Client: The target is a RelE/StbE family addiction module toxin from the Terrabacteria group: MEKPQFDFIKRLDGTSEFEDFLNSIPEKDSAKLLATISKTENHGLLVAQRMEWVKKIEADLFELRSKVGSNIQRAIYFQKVGNDYLITHGFTKKQQKTPKSEIQHAKSVREKYEKGELL

The starting design is a 90-residue minibinder: MRLKLVSEKMLVPKKREGPTSARLYVNPKKGIFYAVAEARGEAKEVDGDKDEAAKKMRELAEEAAREGLYELKELIEEALEDMIEYVKSQ

Here is the predicted structure of the unmutated complex.
């Protein structure tokens, strides 16, 4: 299986909602989520799925997963093309299920990206 | 981004075992390091300034050896060498 490559969706001014998220949580949690992204890239999606580093949340939407103690982080992503994937945003999980609002936000970000309103 | 990747060491998974890896990040403005070590589906994290992080990483490597995780021990030690080189280059 080809190895995925993750990039962050950016606003037109070059800033990134996902980077804002990473800067908003404790740095230990940020390091752990970055490690999850890196190991998923290095080992591939089949391994990542088996190890539960990623999970499908809807058709064409997936999440990267990490935690430090009781602090649970998620990053939602979708396939751009081939082995290229785009992270829409991250959030701290407070419930067992991914909130519908986070799923809807990811869909909105994807739609804007497809229209050229995000990079 | 606040964190910079200093070291990334990994091995291909063995049968039924999860991947073995060690990663080290730094916040260059604060001088705080964050290490993430993983084997057999379990990850451990340590953090601190250059001295505290080095001590904790050596302790993780010793713990890995006591658990028979010799490959993880080696990766942690390699990441620690990269930390030392990073500090010297600052």
């Amino acid at each position: 299986m080809e190895k995925p490559q993750f990039d962050f969706i950016k606003r037109l001014d070059g800033t990134s909602e996902f980077e804002d998220f990473l800067n908003s949580i404790p740095e230990k949690d940020s390091a752990k989520l970055l490690a999850t992204i890196s190991k998923t890239e290095n080992h591939g999606l089949l391994v990542a799925q088996r190890m539960e580093w990623v999970k499908k949340i809807e058709a064409d939407l997936f999440e990267l997963r990490s935690k430090v103690g009781s602090n649970i982080q998620r990053a939602i992503y979708f396939q751009k093309v081939g082995n290229d994937y785009l992270i829409t945003h991250g959030f701290t999980k407070k419930q067992q299920k991914t909130p519908k609002s986070e799923i809807q936000h990811a869909k909105s970000v994807r739609e804007k990206y497809e229209k050229g309103e995000l990079l | 981004m606040r964190l910079k990747l200093v070291s990334e060491k990994m091995l291909v998974p063995k049968k039924r075992e999860g991947p073995t890896s060690a990663r080290l990040y730094v916040n260059p403005k604060k001088g705080i390091f964050y290490a993430v070590a993983e084997a057999r589906g379990e990850a451990k994290e340590v953090d601190g300034d250059k001295d505290e992080a080095a001590k904790k990483m050596r302790e993780l490597a010793e713990e890995a050896a006591r658990e028979g995780l010799y490959e993880l021990k080696e990766l942690i030690e390699e990441a620690l060498e990269d930390m030392i080189e990073y500090v010297k280059s600052q």

How does it sit?

Consultant: Every structure and binding outcome here is computed rather than measured. The binder lays its strands across a helical face of the toxin. Binder Arg23, Tyr25, Tyr34 and Val36 cover a patch around target Ala31, Leu34 and Ala35, while binder Glu38, Glu45 and Asp47 pair with target Lys39, Lys32 and Lys28. From the binder's loops, Met1 and Leu3 reach target Leu34, and Pro19 meets target His43 and Trp53.

Client: Binder Tyr25, on the second strand, rests on target Ala31, Leu34 and Ala35 and hydrogen-bonds to the Ala35 backbone. What does Tyr25→Phe do?

Consultant: Predicted affinity increases, and this mutant becomes the running best. The ring keeps its packing, and binder Glu8 gains a hydrogen bond to target Ser38, though binder Arg2 loses one to the backbone of target Asn23. Burying a hydroxyl on this nonpolar patch probably costs more than its hydrogen bond repays.

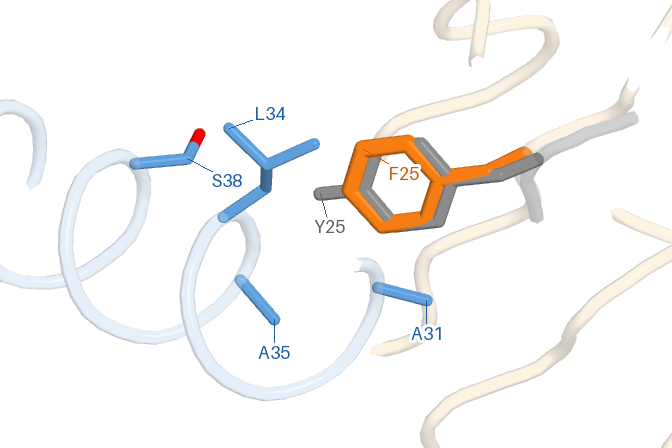
Tyr25→Phe, with the old side chain gray, the new one orange, and target Ala31, Leu34, Ala35 and Ser38 blue. Throughout, dashed lines are the polar contacts of just the one model drawn; the discussion ignores those that don't recur across predictions.

Client: On the fourth strand, binder Asp47 forms a salt bridge with target Lys28. What about Asp47→Ile?

Consultant: Predicted binding is greatly reduced, and the binder has no reliable placement. Isoleucine cannot pair with lysine, which suggests that this charge pair helps anchor the sheet.

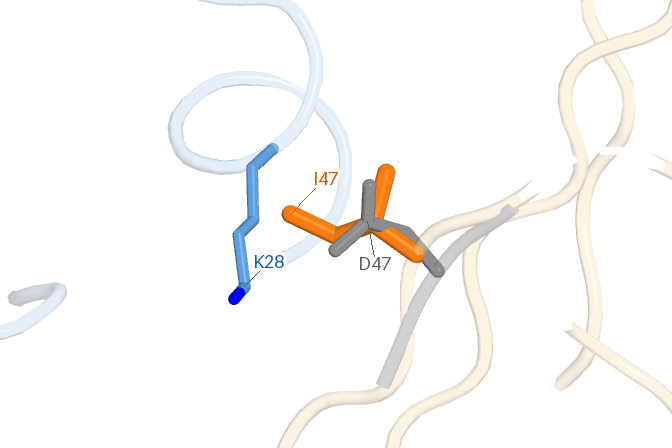
Asp47→Ile, overlaid on the earlier design's pose, near target Lys28.

Client: Binder Tyr34, on the third strand, hydrogen-bonds to target Glu27 and lies against Glu27, Lys28 and Ala31. How does Tyr34→Met fare?

Consultant: The swap is predicted to be very harmful, leaving the arrangement of the complex uncertain. Flexible methionine probably cannot stand in for a flat ring tipped with a hydrogen-bond donor.

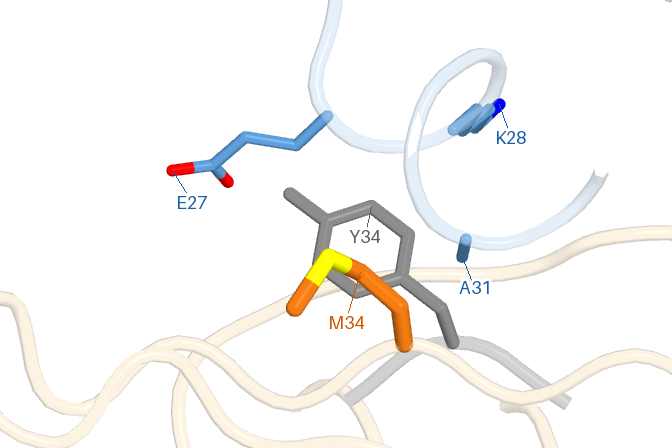
Tyr34→Met beside target Glu27, Lys28 and Ala31.

Client: And Tyr34→Arg, at that same spot next to target Glu27?

Consultant: Predicted affinity decreases sharply, with no trustworthy binding geometry. Arginine could in principle pair with target Glu27, but it lacks the aromatic ring and may be repelled by target Lys28.

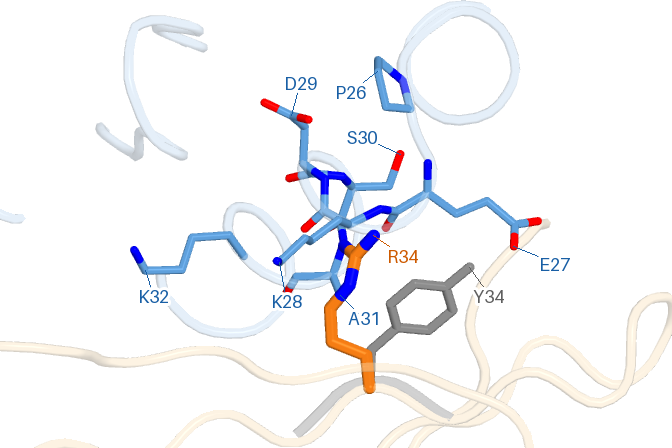
Tyr34→Arg, overlaid on the earlier design's pose, with target Pro26 through Lys32.

Client: Binder Glu8, on the first strand, hydrogen-bonds to target Ser38. What happens with Glu8→Asn?

Consultant: Predicted binding is reduced. Asparagine bonds to target Asn42 instead. The shorter, neutral side chain seems a poorer match for this polar stretch of helix.

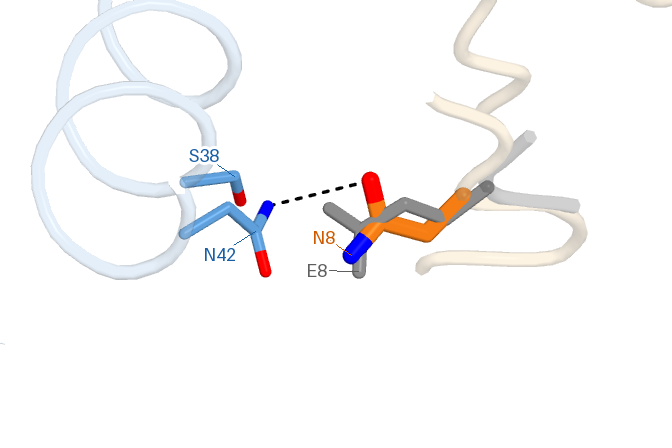
Glu8→Asn with target Ser38 and Asn42.

Client: In the running best, binder Lys30 only grazes target Glu27 from a loop. What does Lys30→Glu do?

Consultant: Predicted binding is essentially unchanged, and the running best keeps lysine. Glutamate makes no lasting contact with the target, so the charge here appears to matter little.

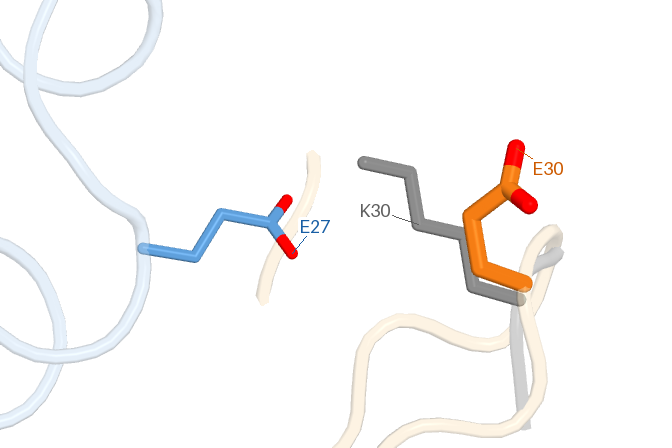
Lys30→Glu near target Glu27.

Client: Binder Phe25 covers target Ala31, Leu34 and Ala35. How about Phe25→Leu?

Consultant: There is a large decrease in predicted affinity. Leucine reaches only target Ala31, and binder Arg23 loses its packing against target Lys39. New contacts from binder Met1 and Arg2 do not compensate. Spanning this patch probably takes the breadth of a ring.

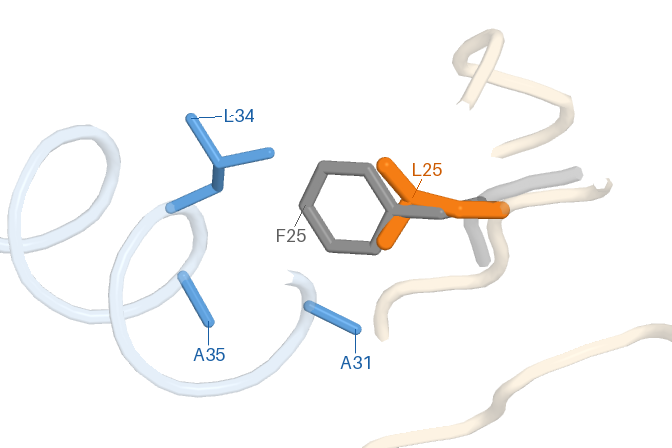
Phe25→Leu with target Ala31, Leu34 and Ala35.

Client: Back at binder Glu8, the partner of target Ser38, what comes of Glu8→Ile?

Consultant: It is predicted to be very harmful, and no convincing complex emerges. Isoleucine's side chain cannot hydrogen-bond at all, which may explain why it costs more than asparagine.

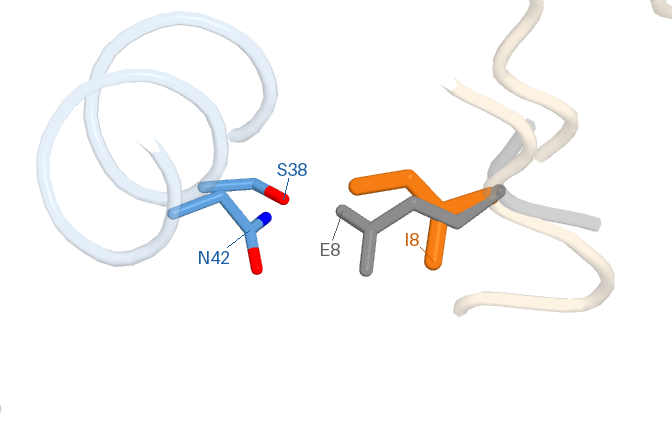
Glu8→Ile with target Ser38 and Asn42.

Client: Binder Pro19 nestles against target His43, Met51 and Trp53. What about Pro19→Thr in that loop?

Consultant: Predicted affinity decreases. Threonine keeps target His43 and Trp53 but loses Met51, although binder Met1 and Arg2 add contacts elsewhere. Proline likely both fits this surface and holds the loop in shape.

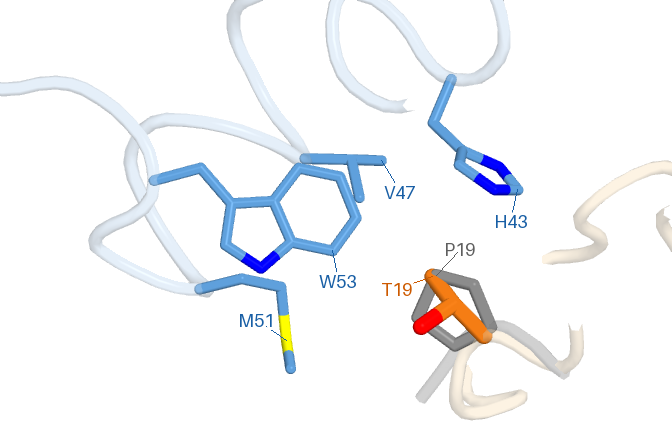
Pro19→Thr among target His43, Val47, Met51 and Trp53.

Client: Binder Glu45, on the fourth strand, lies along target Lys28 and Lys32 and forms a salt bridge with the latter. What does Glu45→Ala do?

Consultant: Predicted binding is much reduced. Alanine still touches both lysines, and the backbone of binder Ala43 gains a hydrogen bond to target Lys32, but the salt bridge is gone. The cause could be lost charge or lost bulk; this mutant cannot separate them.

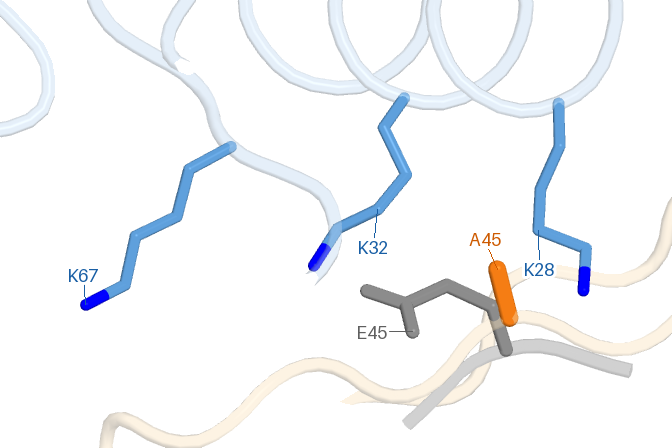
Glu45→Ala with target Lys28, Lys32 and Lys67.

Client: What if Tyr34→Glu replaces the binder ring that lies on target Glu27, Lys28 and Ala31?

Consultant: Predicted affinity decreases steeply, and the binder cannot be placed with confidence. Repulsion from target Glu27 may contribute, but neutral, positive and negative replacements all fare badly, pointing to the loss of tyrosine itself.

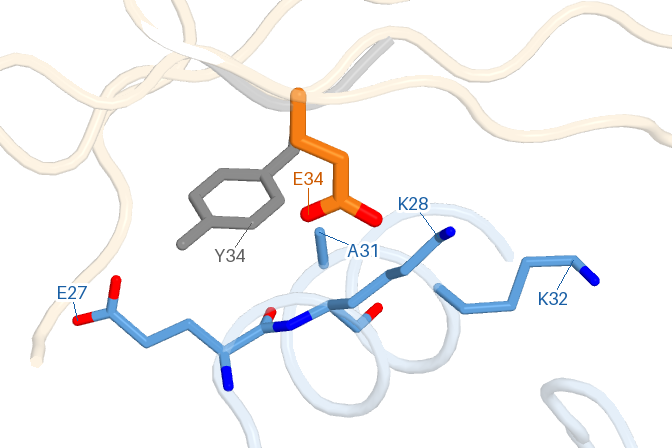
Tyr34→Glu, overlaid on the earlier design's pose, with target Glu27, Lys28, Ala31 and Lys32.

Client: And Lys30→Tyr, where the binder's lysine just brushes target Glu27?

Consultant: That swap is predicted to be very harmful, with no dependable docking. The old contact does not explain this. Since glutamate is tolerated, the loop may simply accommodate a bulky ring poorly.

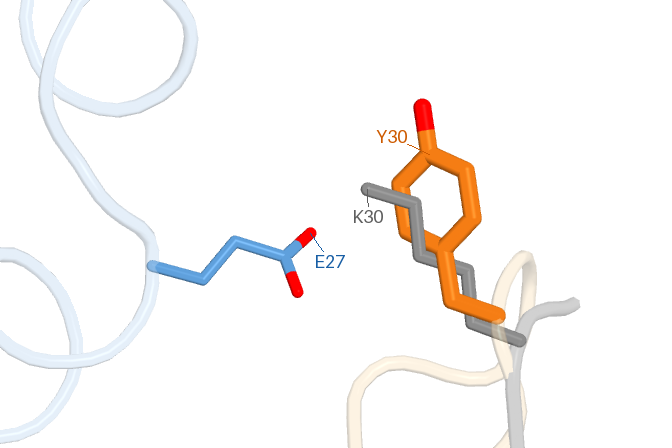
Lys30→Tyr, overlaid on the earlier design's pose, near target Glu27.

Client: Binder Val36, on the third strand, touches target Lys32 and Ala35. How does Val36→Leu do?

Consultant: It is predicted to be harmless but no real help, so valine stays. Leucine keeps target Lys32 and loses Ala35, while binder Glu38 loses packing on target Lys39 and binder Met1 and Arg2 gain contacts. These shifts may roughly cancel.

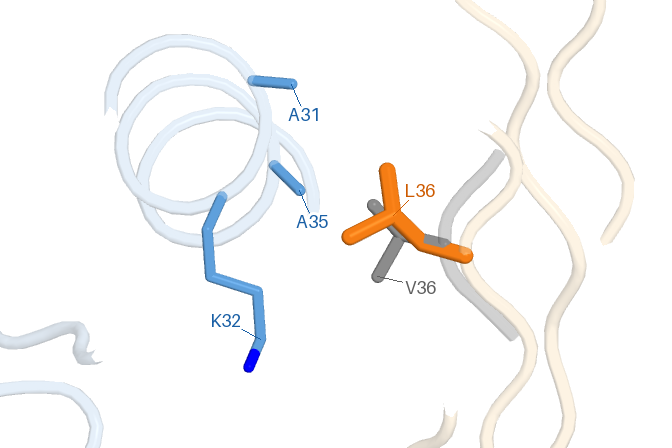
Val36→Leu with target Ala31, Lys32 and Ala35.

Client: Binder Gly18 sits in a loop with no persistent target contact. What about Gly18→Pro?

Consultant: Predicted binding is improved, and Pro18 joins Phe25 in the running best. The proline rests against target Met51. Besides adding nonpolar contact, it may stiffen the loop so that less freedom is lost on binding.

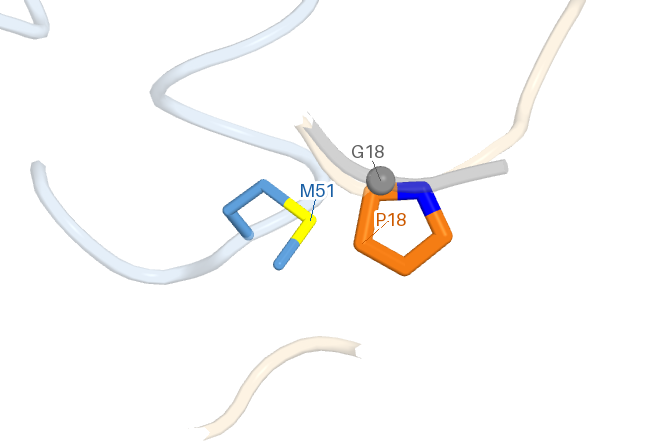
Gly18→Pro beside target Met51.

Client: Binder Glu45 now leans on target Lys32 and pairs with its charge. What does Glu45→Val do?

Consultant: Predicted affinity stays about level, and the running best keeps glutamate. Valine contacts target Lys28 and Lys32 without a salt bridge. Alanine's problem therefore looks more like too little bulk against the lysines' carbon chains, though that mutant also lacks Pro18.

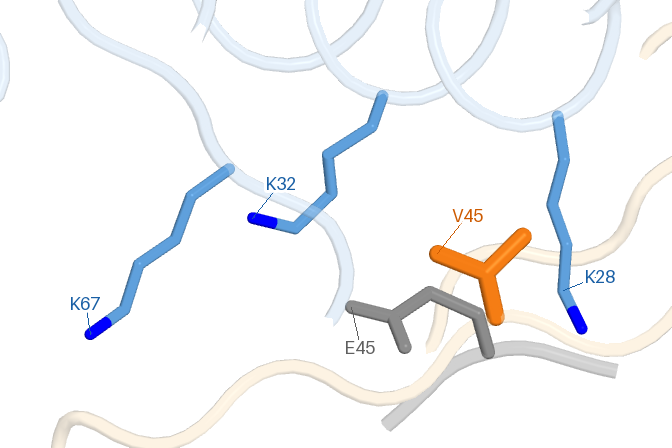
Glu45→Val with target Lys28, Lys32 and Lys67.

Client: With Pro18 present, binder Phe25 still sits on target Ala31, Leu34 and Ala35. What happens with Phe25→Tyr?

Consultant: The reversal is predicted to be harmful, so phenylalanine stays. The hydrogen bond to the backbone of target Ala35 returns, and binder Glu8 loses its bond to target Ser38. This mirrors the earlier swap and suggests that the hydroxyl interferes with that neighboring interaction.

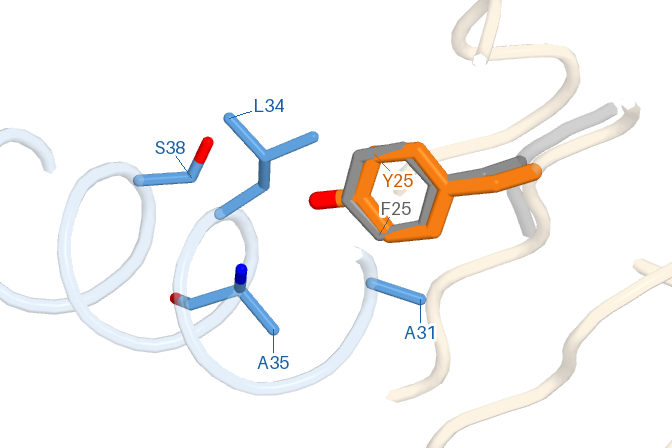
Phe25→Tyr with target Ala31, Leu34, Ala35 and Ser38.

Client: Binder Arg23, on the second strand, stretches over target Ala35, Ser38 and Lys39 and hydrogen-bonds to Ser38. How does Arg23→Phe fare?

Consultant: Predicted affinity increases, making this mutant the running best. Phenylalanine covers the same residues without the hydrogen bond. Contacts shift elsewhere too: binder Met10 gains target Lys39, for example, while binder Val36 loses target Ala35. The ring probably packs well while removing a positive charge from beside target Lys39.

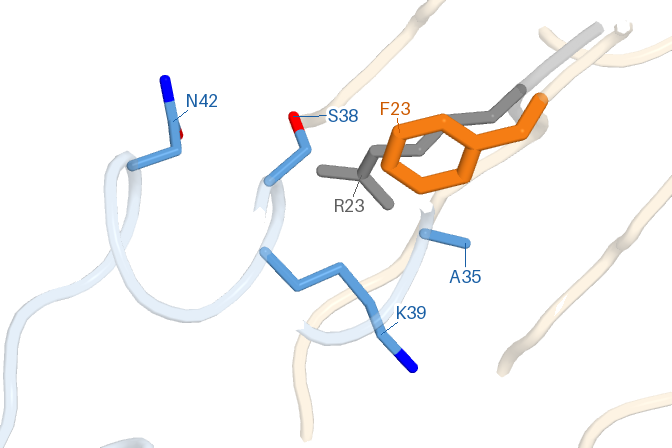
Arg23→Phe with target Ala35, Ser38, Lys39 and Asn42.

Client: Which design is best overall?

Consultant: The one carrying Tyr25→Phe, Gly18→Pro and Arg23→Phe. Its predicted binding is greatly improved over the start, and its interface is modelled with confidence.

Its sequence is: MRLKLVSEKMLVPKKREPPTSAFLFVNPKKGIFYAVAEARGEAKEVDGDKDEAAKKMRELAEEAAREGLYELKELIEEALEDMIEYVKSQ

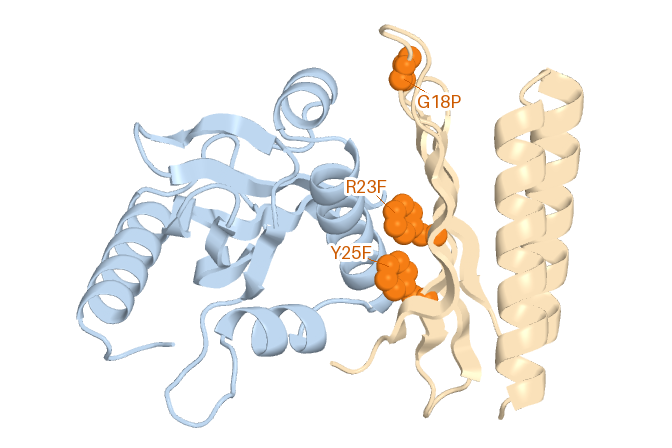
The whole final complex, with the target pale blue, the binder pale orange, and binder Pro18, Phe23 and Phe25 as orange spheres.

Client: So what does this target want from a binder?

Consultant: The predictions favor aromatic rings along the target helix from Glu27 to Lys39. That means phenylalanine at binder positions 23 and 25, and tyrosine at 34, where it both packs and hydrogen-bonds to target Glu27. They also favor prolines at binder positions 18 and 19, against the surface around target Met51.

Around that center, they favor binder Asp47 opposite target Lys28 and binder Glu8 opposite target Ser38. Binder position 45 appears to need some bulk, with glutamate or valine serving. Position 36 accepts valine or leucine, and position 30 lysine or glutamate.

On the binder, the predictions argue against replacing Tyr34, putting isoleucine at 8 or 47, shrinking 45 to alanine, or placing leucine at 25 or tyrosine at 30. Asparagine at 8, threonine at 19 and tyrosine at 25 carry smaller predicted costs. A hydrogen bond alone is no reason to keep a residue: at both 23 and 25, the predictions prefer a nonpolar ring that gives one up.